Q: The target is a chondroitin proteoglycan 4 domain-containing protein from Rhabditida: MVRQCGCGEVEGCLGGAHAGFLQCADQCQNHVAAMGASYPALRQCMVQKEAAIGAVANCQKGRLANSCSRGGGGMVQKRYPETLKLAAFTEVNQILQRSGIQAEAKAFISVGKKFATCVMKCMDRGSAGACFKKLGCGLDLPPDSVLVQSTKQCAISSGFNTAGVRQLCNCVAGSGVRNLAPLCNRIVIS

The starting minibinder is: SEEDELSIEMKVDFFEMEVLGSDYSPDELLDILEQYIYLAIEESGIKSSEIIKAYKKLRAFAKEKGLSLEEVKKLLKKFYRAVLEELVALQQ

Modelled complex:
């Protein structure tokens, strides 16, 4: 249990956050060769999605507007980014299972895992969450499974629907992830 | 089943890489394991107080024996796998 962050503290932490997705990807580029990809080509795939990623973040920020304290806040459960990441990973695996490609995708998940982990840890260090941890406070958040479903709905509404995810998948395949291409048009987002 | 075993293996590998590979204290690792167990219970739809009771015994054991960080990591990985396997068995 930790004290609930005040909304003024949250606004200060958000204003100071510097968790640039592309900046973190640049720092983690040494893991991309193991995927068989050219980083310049892979990076262009991520550049094309930068605005959509921002839209997802803004959508979720709006849904969590009441998670901070406006005065007289109590105690909230201490949260770890790794539990949300597992819930998100579980949803990704369910999407792959519903798409009928879970077994085929396992190799690509394994190869991309080091890059993804490096990027996520880099973003955690520059995040508003790191700021909250330094203040010794937390947010009143729903369970991780609810957060993941909320984030998924924000992602779909921001262009990460079936067509958008297939386009990103084909872009990644074209960067050198050679066996991904046959799977891209089998992905279904629901 | 093969699909269930694949899912379990992927979750255990994720726990090992993201959690056990991170710079957490033994108490923090135990806190994260508890939340991982609740996520697994919620996703399975199975209500089992026995899994939570087993976790509490594990936590008490780890503190009582003064296990090293590496001993704690091995114990938690084994326990998490066992929980996932038990939940799959109960769905049958």
């Amino acid at each position: 249990m930790v004290r609930q962050c005040g909304c003024g503290e949250v606004e200060g932490c958000l204003g100071g956050a510097h968790a640039g997705f592309l900046q973190c990807a640049d720092q983690c580029q040494n893991h991309v060769a193991a995927m068989g990809a050219s980083y310049p080509a892979l990076r262009q795939c991520m550049v094309q999605k930068e605005a959509a990623i921002g839209a997802v973040a803004n959508c979720q920020k709006g849904r969590l507007a009441n998670s901070c304290s406006r005065g007289g806040g109590g105690m909230v459960q201490k949260r770890y980014p790794e539990t949300l990441k597992l819930a998100a990973f579980t949803e990704v695996n369910q999407i792959l299972q519903r798409s009928g490609i879970q077994a085929e995708a396992k190799a690509f998940i394994s190869v991309g895992k080091k890059f993804a982990t490096c990027v996520m840890k880099c973003m955690d260090r520059g995040s508003a969450g790191a700021c909250f941890k330094k203040l010794g406070c937390g947010l009143d958040l729903p369970p991780d499974s609810v957060l993941v479903q909320s984030t998924k709905q924000c992602a779909i509404s921001s262009g990460f629907n079936t067509a958008g995810v297939r386009q990103l998948c084909n872009c990644v395949a074209g960067s050198g992830v050679r066996n991904l291409a046959p799977l891209c048009n089998r992905i279904v987002i629901s | 089943s093969e699909e269930d075993e694949l899912s379990i293996e992927m979750k255990v590998d994720f726990f090992e890489m993201e959690v056990l590979g991170s710079d957490y204290s033994p108490d923090e690792l135990l806190d994260i394991l508890e939340q991982y167990i609740y996520l697994a219970i919620e996703e399975s739809g199975i209500k089992s107080s026995e899994i939570i009771k087993a976790y509490k015994k594990l936590r008490a054991f780890a503190k009582e024996k003064g296990l090293s960080l590496e001993e704690v990591k091995k114990l938690l990985k084994k326990f998490y796998r066992a929980v996932l396997e038990e939940l799959v068995a109960l769905q049958q």

A: All structures and binding effects discussed here are predicted by computation, not measured.

Q: In the binder, Glu18 on helix 1 hydrogen-bonds to target Thr117, and Gln35 on helix 2 rests against target Thr83. Determine whether binding rises after p.Glu18Tyr with p.Gln35Asn.

A: No, it is predicted to fall, so the starting design remains the baseline. Tyr18 lies against target Thr117 and Met120 without the hydrogen bond, while Asn35 still meets Thr83. The ring may be too bulky, but the two mutations' effects cannot be separated.

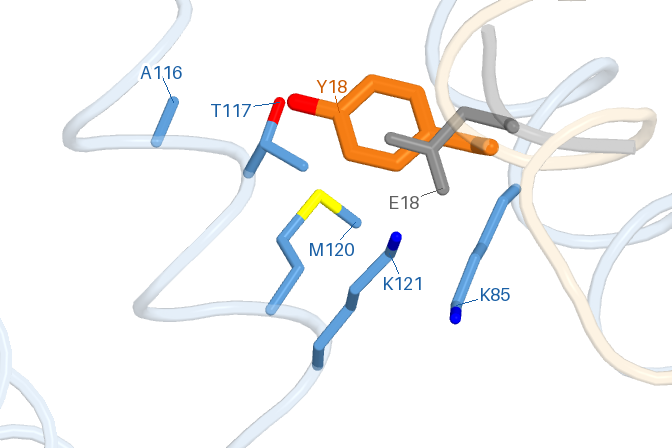
The p.Glu18Tyr site, with the old side chain in gray, the new in orange, and target residues including Thr117 and Met120 in blue. Throughout, dashed lines are the polar contacts of just the one model drawn; the discussion ignores those that don't recur across predictions.

Q: Binder loop residue Tyr24 touches target Tyr80 and Glu82, hydrogen-bonding to the latter. True or false: p.Tyr24Phe strengthens binding.

A: False; predicted binding is essentially unchanged, and the baseline stays. Phe24 loses the hydrogen bond but keeps both neighbors, suggesting that the hydroxyl adds little.

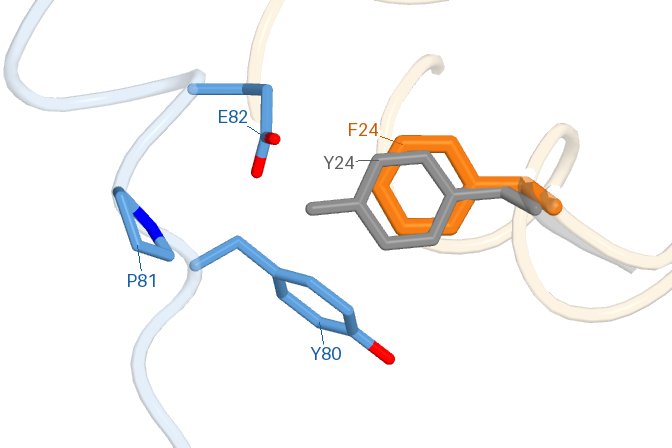
The p.Tyr24Phe site beside target Tyr80, Pro81 and Glu82.

Q: Met10 on binder helix 1 lies against target Phe89, Asn93 and Lys106, while Ser22 in the binder's loop grazes target Glu82 and Lys121. True or false: p.Met10Gln with p.Ser22Gln would boost affinity.

A: False; computed affinity stays about level, and neither is kept. Gln10 only brushes target Lys106, and Gln22 only brushes Glu82. The contacts do not explain why losing the methionine's packing costs so little.

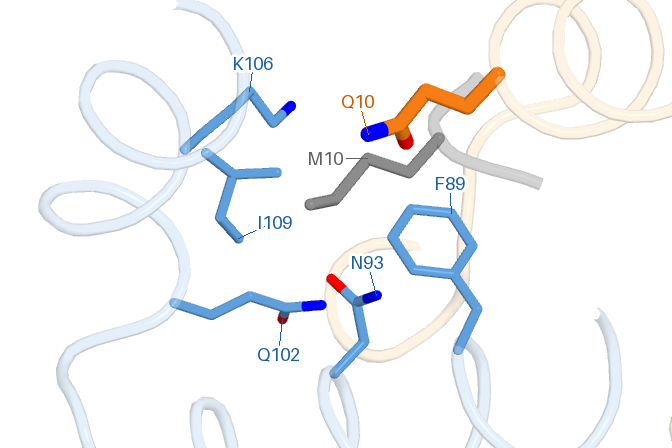
The p.Met10Gln site near target Phe89, Asn93 and Lys106.

Q: Val19 on binder helix 1 contacts target Glu82, and Ile32 on helix 2 contacts target Tyr80. Do p.Val19Lys and p.Ile32Lys make the association less stable?

A: Yes, the modelled association becomes far less stable, and the baseline holds. The variant cannot be placed reliably on the target. Putting charges where two hydrophobic side chains sit may disrupt the interface or the binder's own fold.

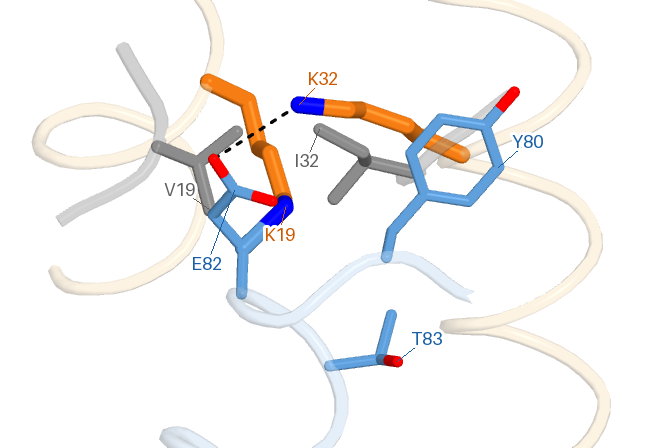
The p.Val19Lys and p.Ile32Lys sites with target Tyr80, Glu82 and Thr83.

Q: On binder helix 2, Asp31 touches and hydrogen-bonds to target Tyr80, while Glu42 just reaches target Ser145. Determine whether binding rises after p.Asp31Met with p.Glu42Asn.

A: No, predicted binding falls, so both are dropped. Met31 hardly meets target Tyr80, and Asn42 has no lasting contact. A looser hold on that tyrosine is a plausible cause, though either mutation could contribute.

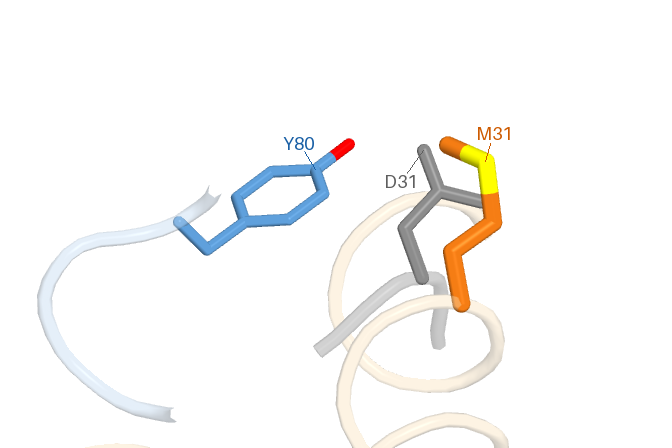
The p.Asp31Met site next to target Tyr80.

Q: Binder Asp31 has that bond to target Tyr80, and binder Gln35 leans on target Thr83. True or false: p.Asp31Asn with p.Gln35Met strengthens binding.

A: False; binding is expected to weaken, and the baseline stands. Met35 reaches both target Tyr80 and Thr83, but Asn31 only skims Tyr80. A neutral amide may be a poorer partner than a carboxylate for the tyrosine's hydroxyl, although this pair does not isolate that effect.

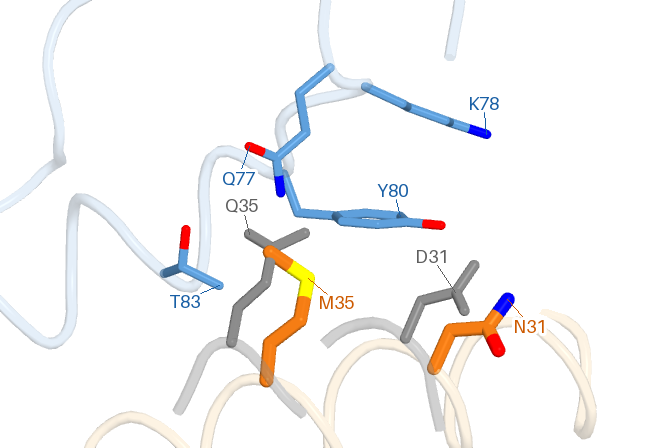
The p.Asp31Asn and p.Gln35Met sites with target Gln77, Lys78, Tyr80 and Thr83.

Q: Tyr36 on binder helix 2 contacts target Glu82, Thr83 and Leu86 and hydrogen-bonds to the Glu82 backbone. Binder Asp31 still engages target Tyr80. True or false: p.Asp31Trp with p.Tyr36Trp would boost affinity.

A: True, predicted affinity goes up sharply, and this variant becomes the baseline. Trp31 rests on target Tyr80 and Trp36 on Leu86. Binder Phe15 and Val19 also reach Leu86, and binder Glu43 meets target Ser145, while binder Gln35 leaves target Thr83. Fuller hydrophobic cover of Leu86 may outweigh the lost hydrogen bonds, but neither tryptophan can be credited alone.

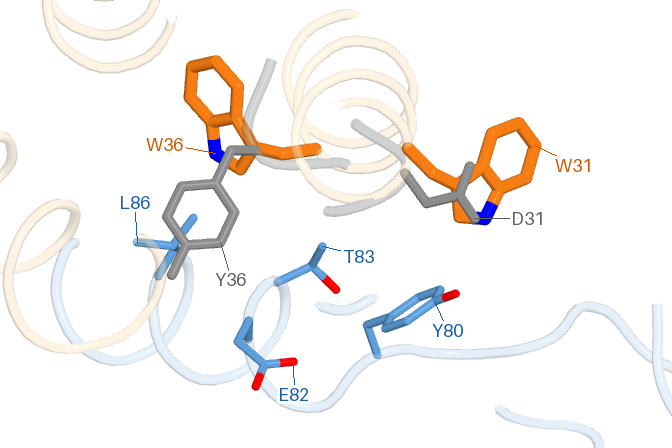
The p.Asp31Trp and p.Tyr36Trp sites with target Tyr80, Glu82, Thr83 and Leu86.

Q: On binder helix 1, Leu6 sits against target Gln102 and Ala103, and Lys11 against target Thr90. Do p.Leu6Trp and p.Lys11Met make the association less stable?

A: Yes, much less stable in the prediction, so neither carries forward. Trp6 shifts to target Lys106 and Met11 to Phe89. Binder Glu3 loses target Gln97 and binder Met10 loses Gln102, although binder Glu28 gains target Lys78 and Tyr80. The large indole may displace this end of the helix.

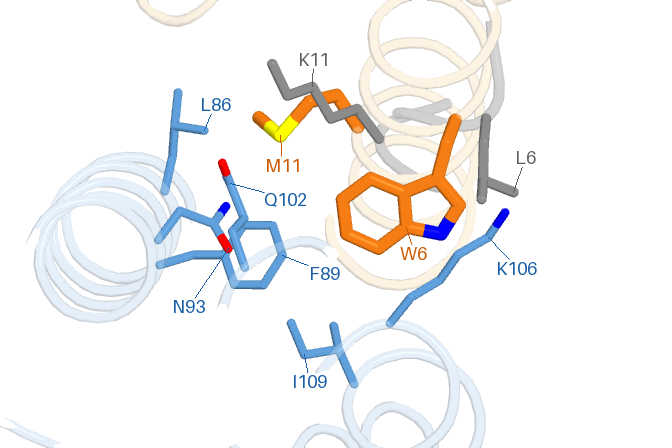
The p.Leu6Trp and p.Lys11Met sites near target Phe89, Gln102 and Lys106, with the old binder overlaid on the new pose.

Q: Phe14 on binder helix 1 nestles among target Lys85, Leu86 and Phe89, and binder Gln35 now hydrogen-bonds to target Gln77. Determine whether binding rises after p.Phe14Lys with p.Gln35Gly.

A: No, computed binding falls steeply, and the baseline is unchanged. No dependable bound arrangement emerges. Lysine probably suits this largely hydrophobic patch poorly, and glycine may also destabilize helix 2.

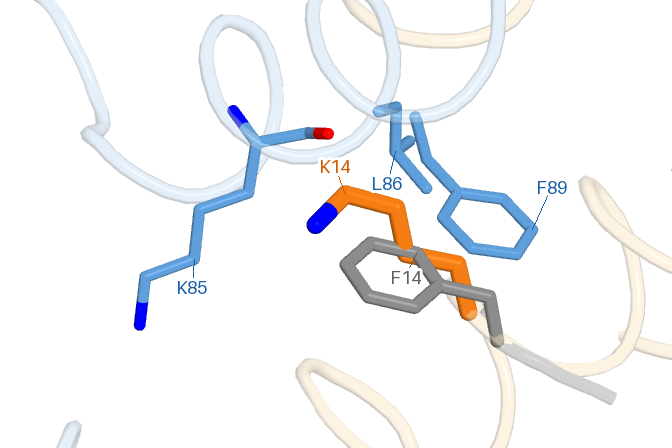
The p.Phe14Lys site among target Lys85, Leu86 and Phe89, with the variant overlaid on the earlier design's pose.

Q: On binder helix 1, Glu3 touches and hydrogen-bonds to target Gln97, while Glu18 now forms a salt bridge with target Lys85 and contacts Met120. True or false: p.Glu3Asp with p.Glu18Val strengthens binding.

A: False; predicted binding gets far weaker, and the pair is set aside. The shorter Asp3 has no stable partner, while Val18 touches target Glu82, Lys85 and Met120. Binder Lys11 loses target Thr90, and binder Phe15 and Val19 lose Leu86, despite some gains along helix 2. Helix 1 seems less well seated, which either mutation could cause.

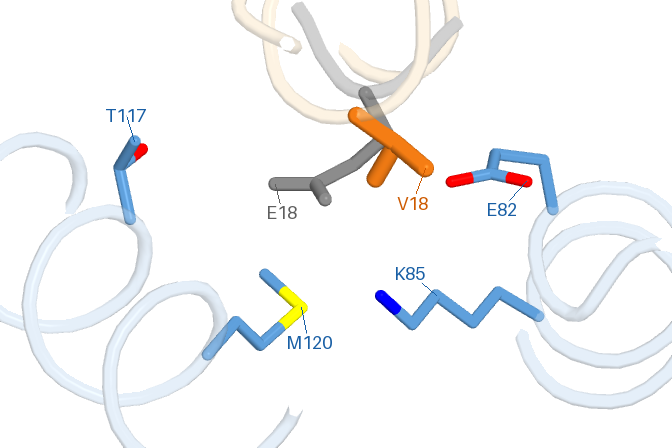
The p.Glu18Val site with target Glu82, Lys85, Thr117 and Met120.

Q: Binder Phe14 contacts target Lys85, Leu86 and Phe89, and Glu43 on binder helix 2 touches target Ser145. True or false: p.Phe14His with p.Glu43Tyr would boost affinity.

A: False; modelled affinity drops greatly, and the baseline stays. The binder's placement becomes uncertain. Histidine is smaller and more polar than phenylalanine, so both replacements at position 14 hint at a need for hydrophobic bulk, though each comes with a second mutation.

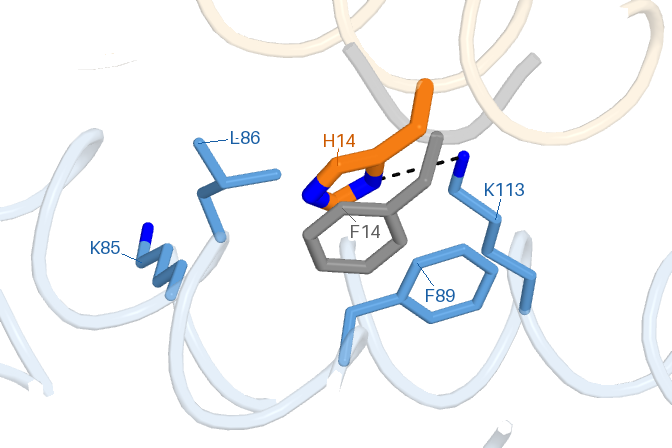
The p.Phe14His site with target Lys85, Leu86, Phe89 and Lys113.

Q: Binder Trp31 rests on target Tyr80, and binder Trp36 on target Leu86. Do p.Trp31Asp and p.Trp36Ala make the association less stable?

A: No, it is predicted to become more stable, making this the new baseline. Asp31 keeps contact with target Tyr80, while Ala36 only grazes Thr83 and Leu86. Binder Ser7 gains a hydrogen bond to target Gln102, and binder Gln35 bonds to the target's Lys78 backbone and meets Tyr80, though some packing is lost elsewhere.

With Asp31 restored, this variant differs from the start only by p.Tyr36Ala. A small residue there may let the surrounding side chains settle more favorably.

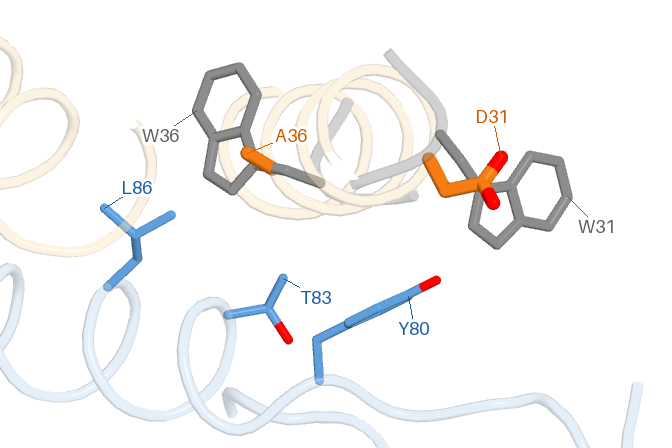
The p.Trp31Asp and p.Trp36Ala sites with target Tyr80, Thr83 and Leu86.

Q: In this baseline, binder Glu18 makes a salt bridge to target Lys85 and a hydrogen bond to Thr117. Determine whether binding rises after p.Glu18Val alone.

A: Yes, predicted binding rises, and Val18 joins the baseline. It fits against target Lys85 and Met120, while binder Ser22 gains a hydrogen bond to target Glu82. A compact nonpolar group may be easier to bury here than a charge. The earlier decline with this mutation therefore probably reflects p.Glu3Asp or the tryptophan-bearing background.

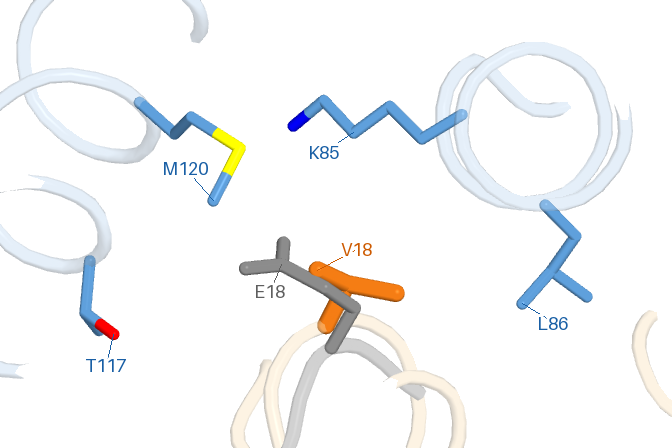
The p.Glu18Val site with target Lys85, Leu86, Thr117 and Met120.

Q: Binder Tyr24 touches target Tyr80 and hydrogen-bonds to Glu82, and binder Glu42 now hydrogen-bonds to target Ser145. True or false: p.Tyr24Arg with p.Glu42Asp strengthens binding.

A: False; computed binding is essentially unchanged, so neither is adopted. Asp42 keeps the bond. Arg24 retains target Tyr80 and forms a salt bridge with Glu82, but approaches the target's positive Lys133, while binder Glu28 loses its bridge to target Lys78. These electrostatic changes may cancel.

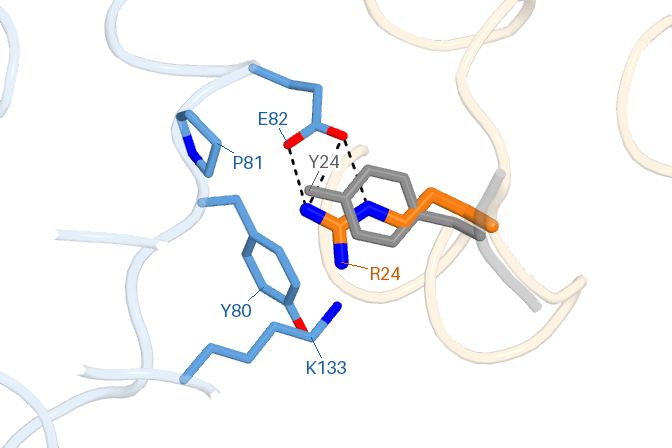
The p.Tyr24Arg site with target Tyr80, Glu82 and Lys133.

Q: Binder Met10 lies against target Phe89, Gln102 and Lys106, and binder Asp31 against target Tyr80. True or false: p.Met10His with p.Asp31Trp would boost affinity.

A: False; expected affinity goes far down, and the baseline holds. His10 contacts target Phe89, Asn93 and Lys106 and bonds to the Gln102 backbone, while Trp31 stays on Tyr80. Binder Ser7 trades its bonds to target Gln97 and Gln102 for Asn93. The rigid ring at position 10 may shift helix 1, or Trp31 may fit poorly without Trp36.

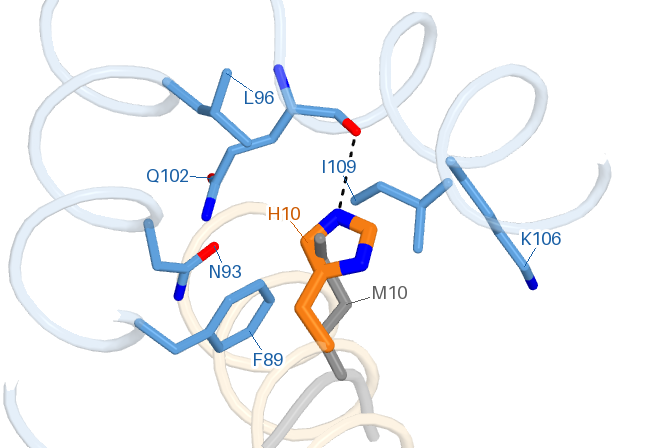
The p.Met10His site with target Phe89, Asn93, Gln102 and Lys106.

Q: Phe15 on binder helix 1 contacts target Leu86, and binder Glu43 now touches and hydrogen-bonds to target Thr90. Do p.Phe15Trp and p.Glu43His make the association less stable?

A: Yes, the modelled association becomes less stable, so both are dropped. Trp15 keeps target Leu86, and His43 meets Thr90 and Gln94 without the hydrogen bond. Binder Lys11 also leaves Thr90, so a weaker grip on that threonine may be responsible.

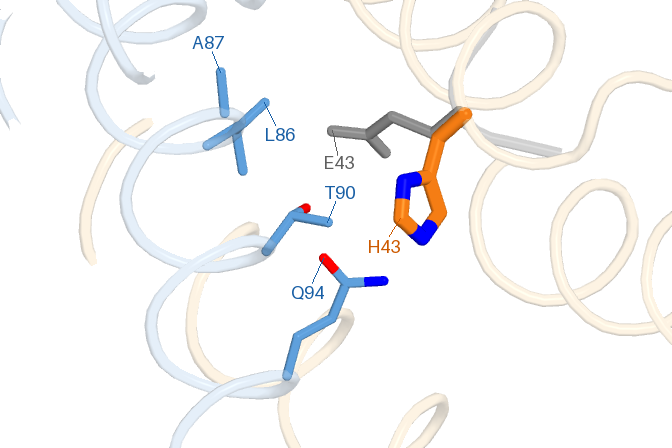
The p.Glu43His site with target Leu86, Ala87, Thr90 and Gln94.

Q: Take the same contacts, binder Phe15 with target Leu86 and binder Glu43 with target Thr90. Determine whether binding rises after p.Phe15Gly with p.Glu43Tyr.

A: No, predicted binding falls sharply, leaving the baseline in place. Gly15 scarcely reaches target Leu86, and Tyr43 touches Thr90 without bonding. Binder Ser7 loses its bonds to target Gln97 and Gln102, and binder Lys11 again leaves Thr90. Glycine probably leaves a gap and loosens the helix, though the tyrosine may share the blame.

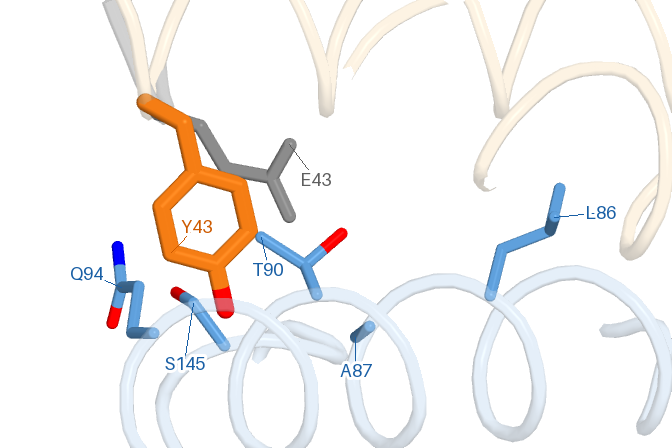
The p.Glu43Tyr site with target Leu86, Thr90, Gln94 and Ser145.

Q: Ser7 on binder helix 1 hydrogen-bonds to target Gln97 and Gln102. True or false: p.Ser7Thr strengthens binding.

A: False; predicted binding is about the same, and serine stays. Thr7 preserves both bonds and adds contact with target Asn93, while binder Lys11 gains a bond to target Thr90. The shared hydroxyl appears sufficient.

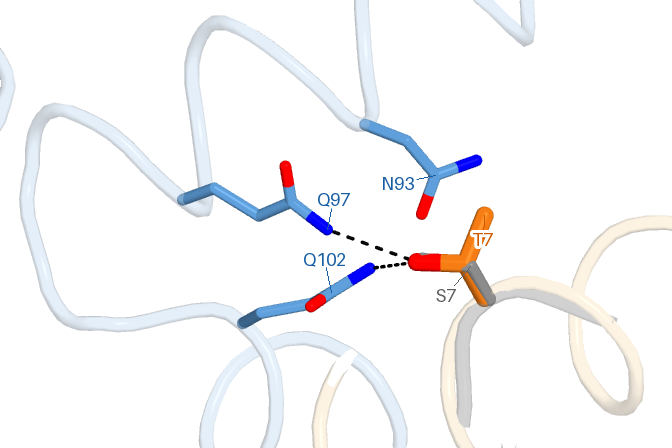
The p.Ser7Thr site with target Asn93, Gln97 and Gln102.

Q: Which design comes out best overall?

A: The one carrying p.Glu18Val and p.Tyr36Ala relative to the start. Its interface is confidently modelled, and its predicted binding is far better than the starting design's. Its sequence is: SEEDELSIEMKVDFFEMVVLGSDYSPDELLDILEQAIYLAIEESGIKSSEIIKAYKKLRAFAKEKGLSLEEVKKLLKKFYRAVLEELVALQQ

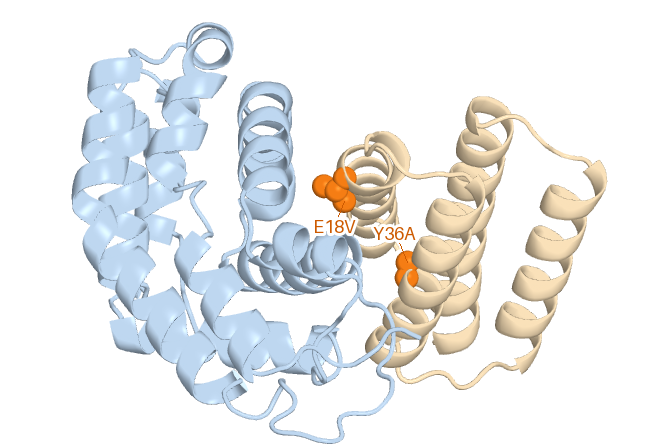
The whole final complex, with the target pale blue, the binder pale orange, and the side chains from p.Glu18Val and p.Tyr36Ala as orange spheres.

Q: What does this target want from a binder?

A: The predictions favor hydrophobic cover over target Leu86 and Phe89, supplied by binder Phe14, Phe15 and Leu39, with Met10 alongside. Target Tyr80 is surrounded by binder Tyr24, Asp31, Ile32 and Gln35. The clearest preferences are for compact side chains: alanine at binder position 36 and, in that background, valine at 18.

Around this center, they favor polar partners: a hydroxyl at binder position 7 for target Gln97 and Gln102, and glutamate at 43 for target Thr90. Binder Glu9 and Glu28 pair with target Lys106 and Lys78, while binder position 24 tolerates phenylalanine or arginine.

The warnings come from paired mutations and are less certain. In the binder, the predictions disfavor polar residues at 14, lysines at 19 and 32, glycine within the helices, and rings at 6, 10, 18 or 43.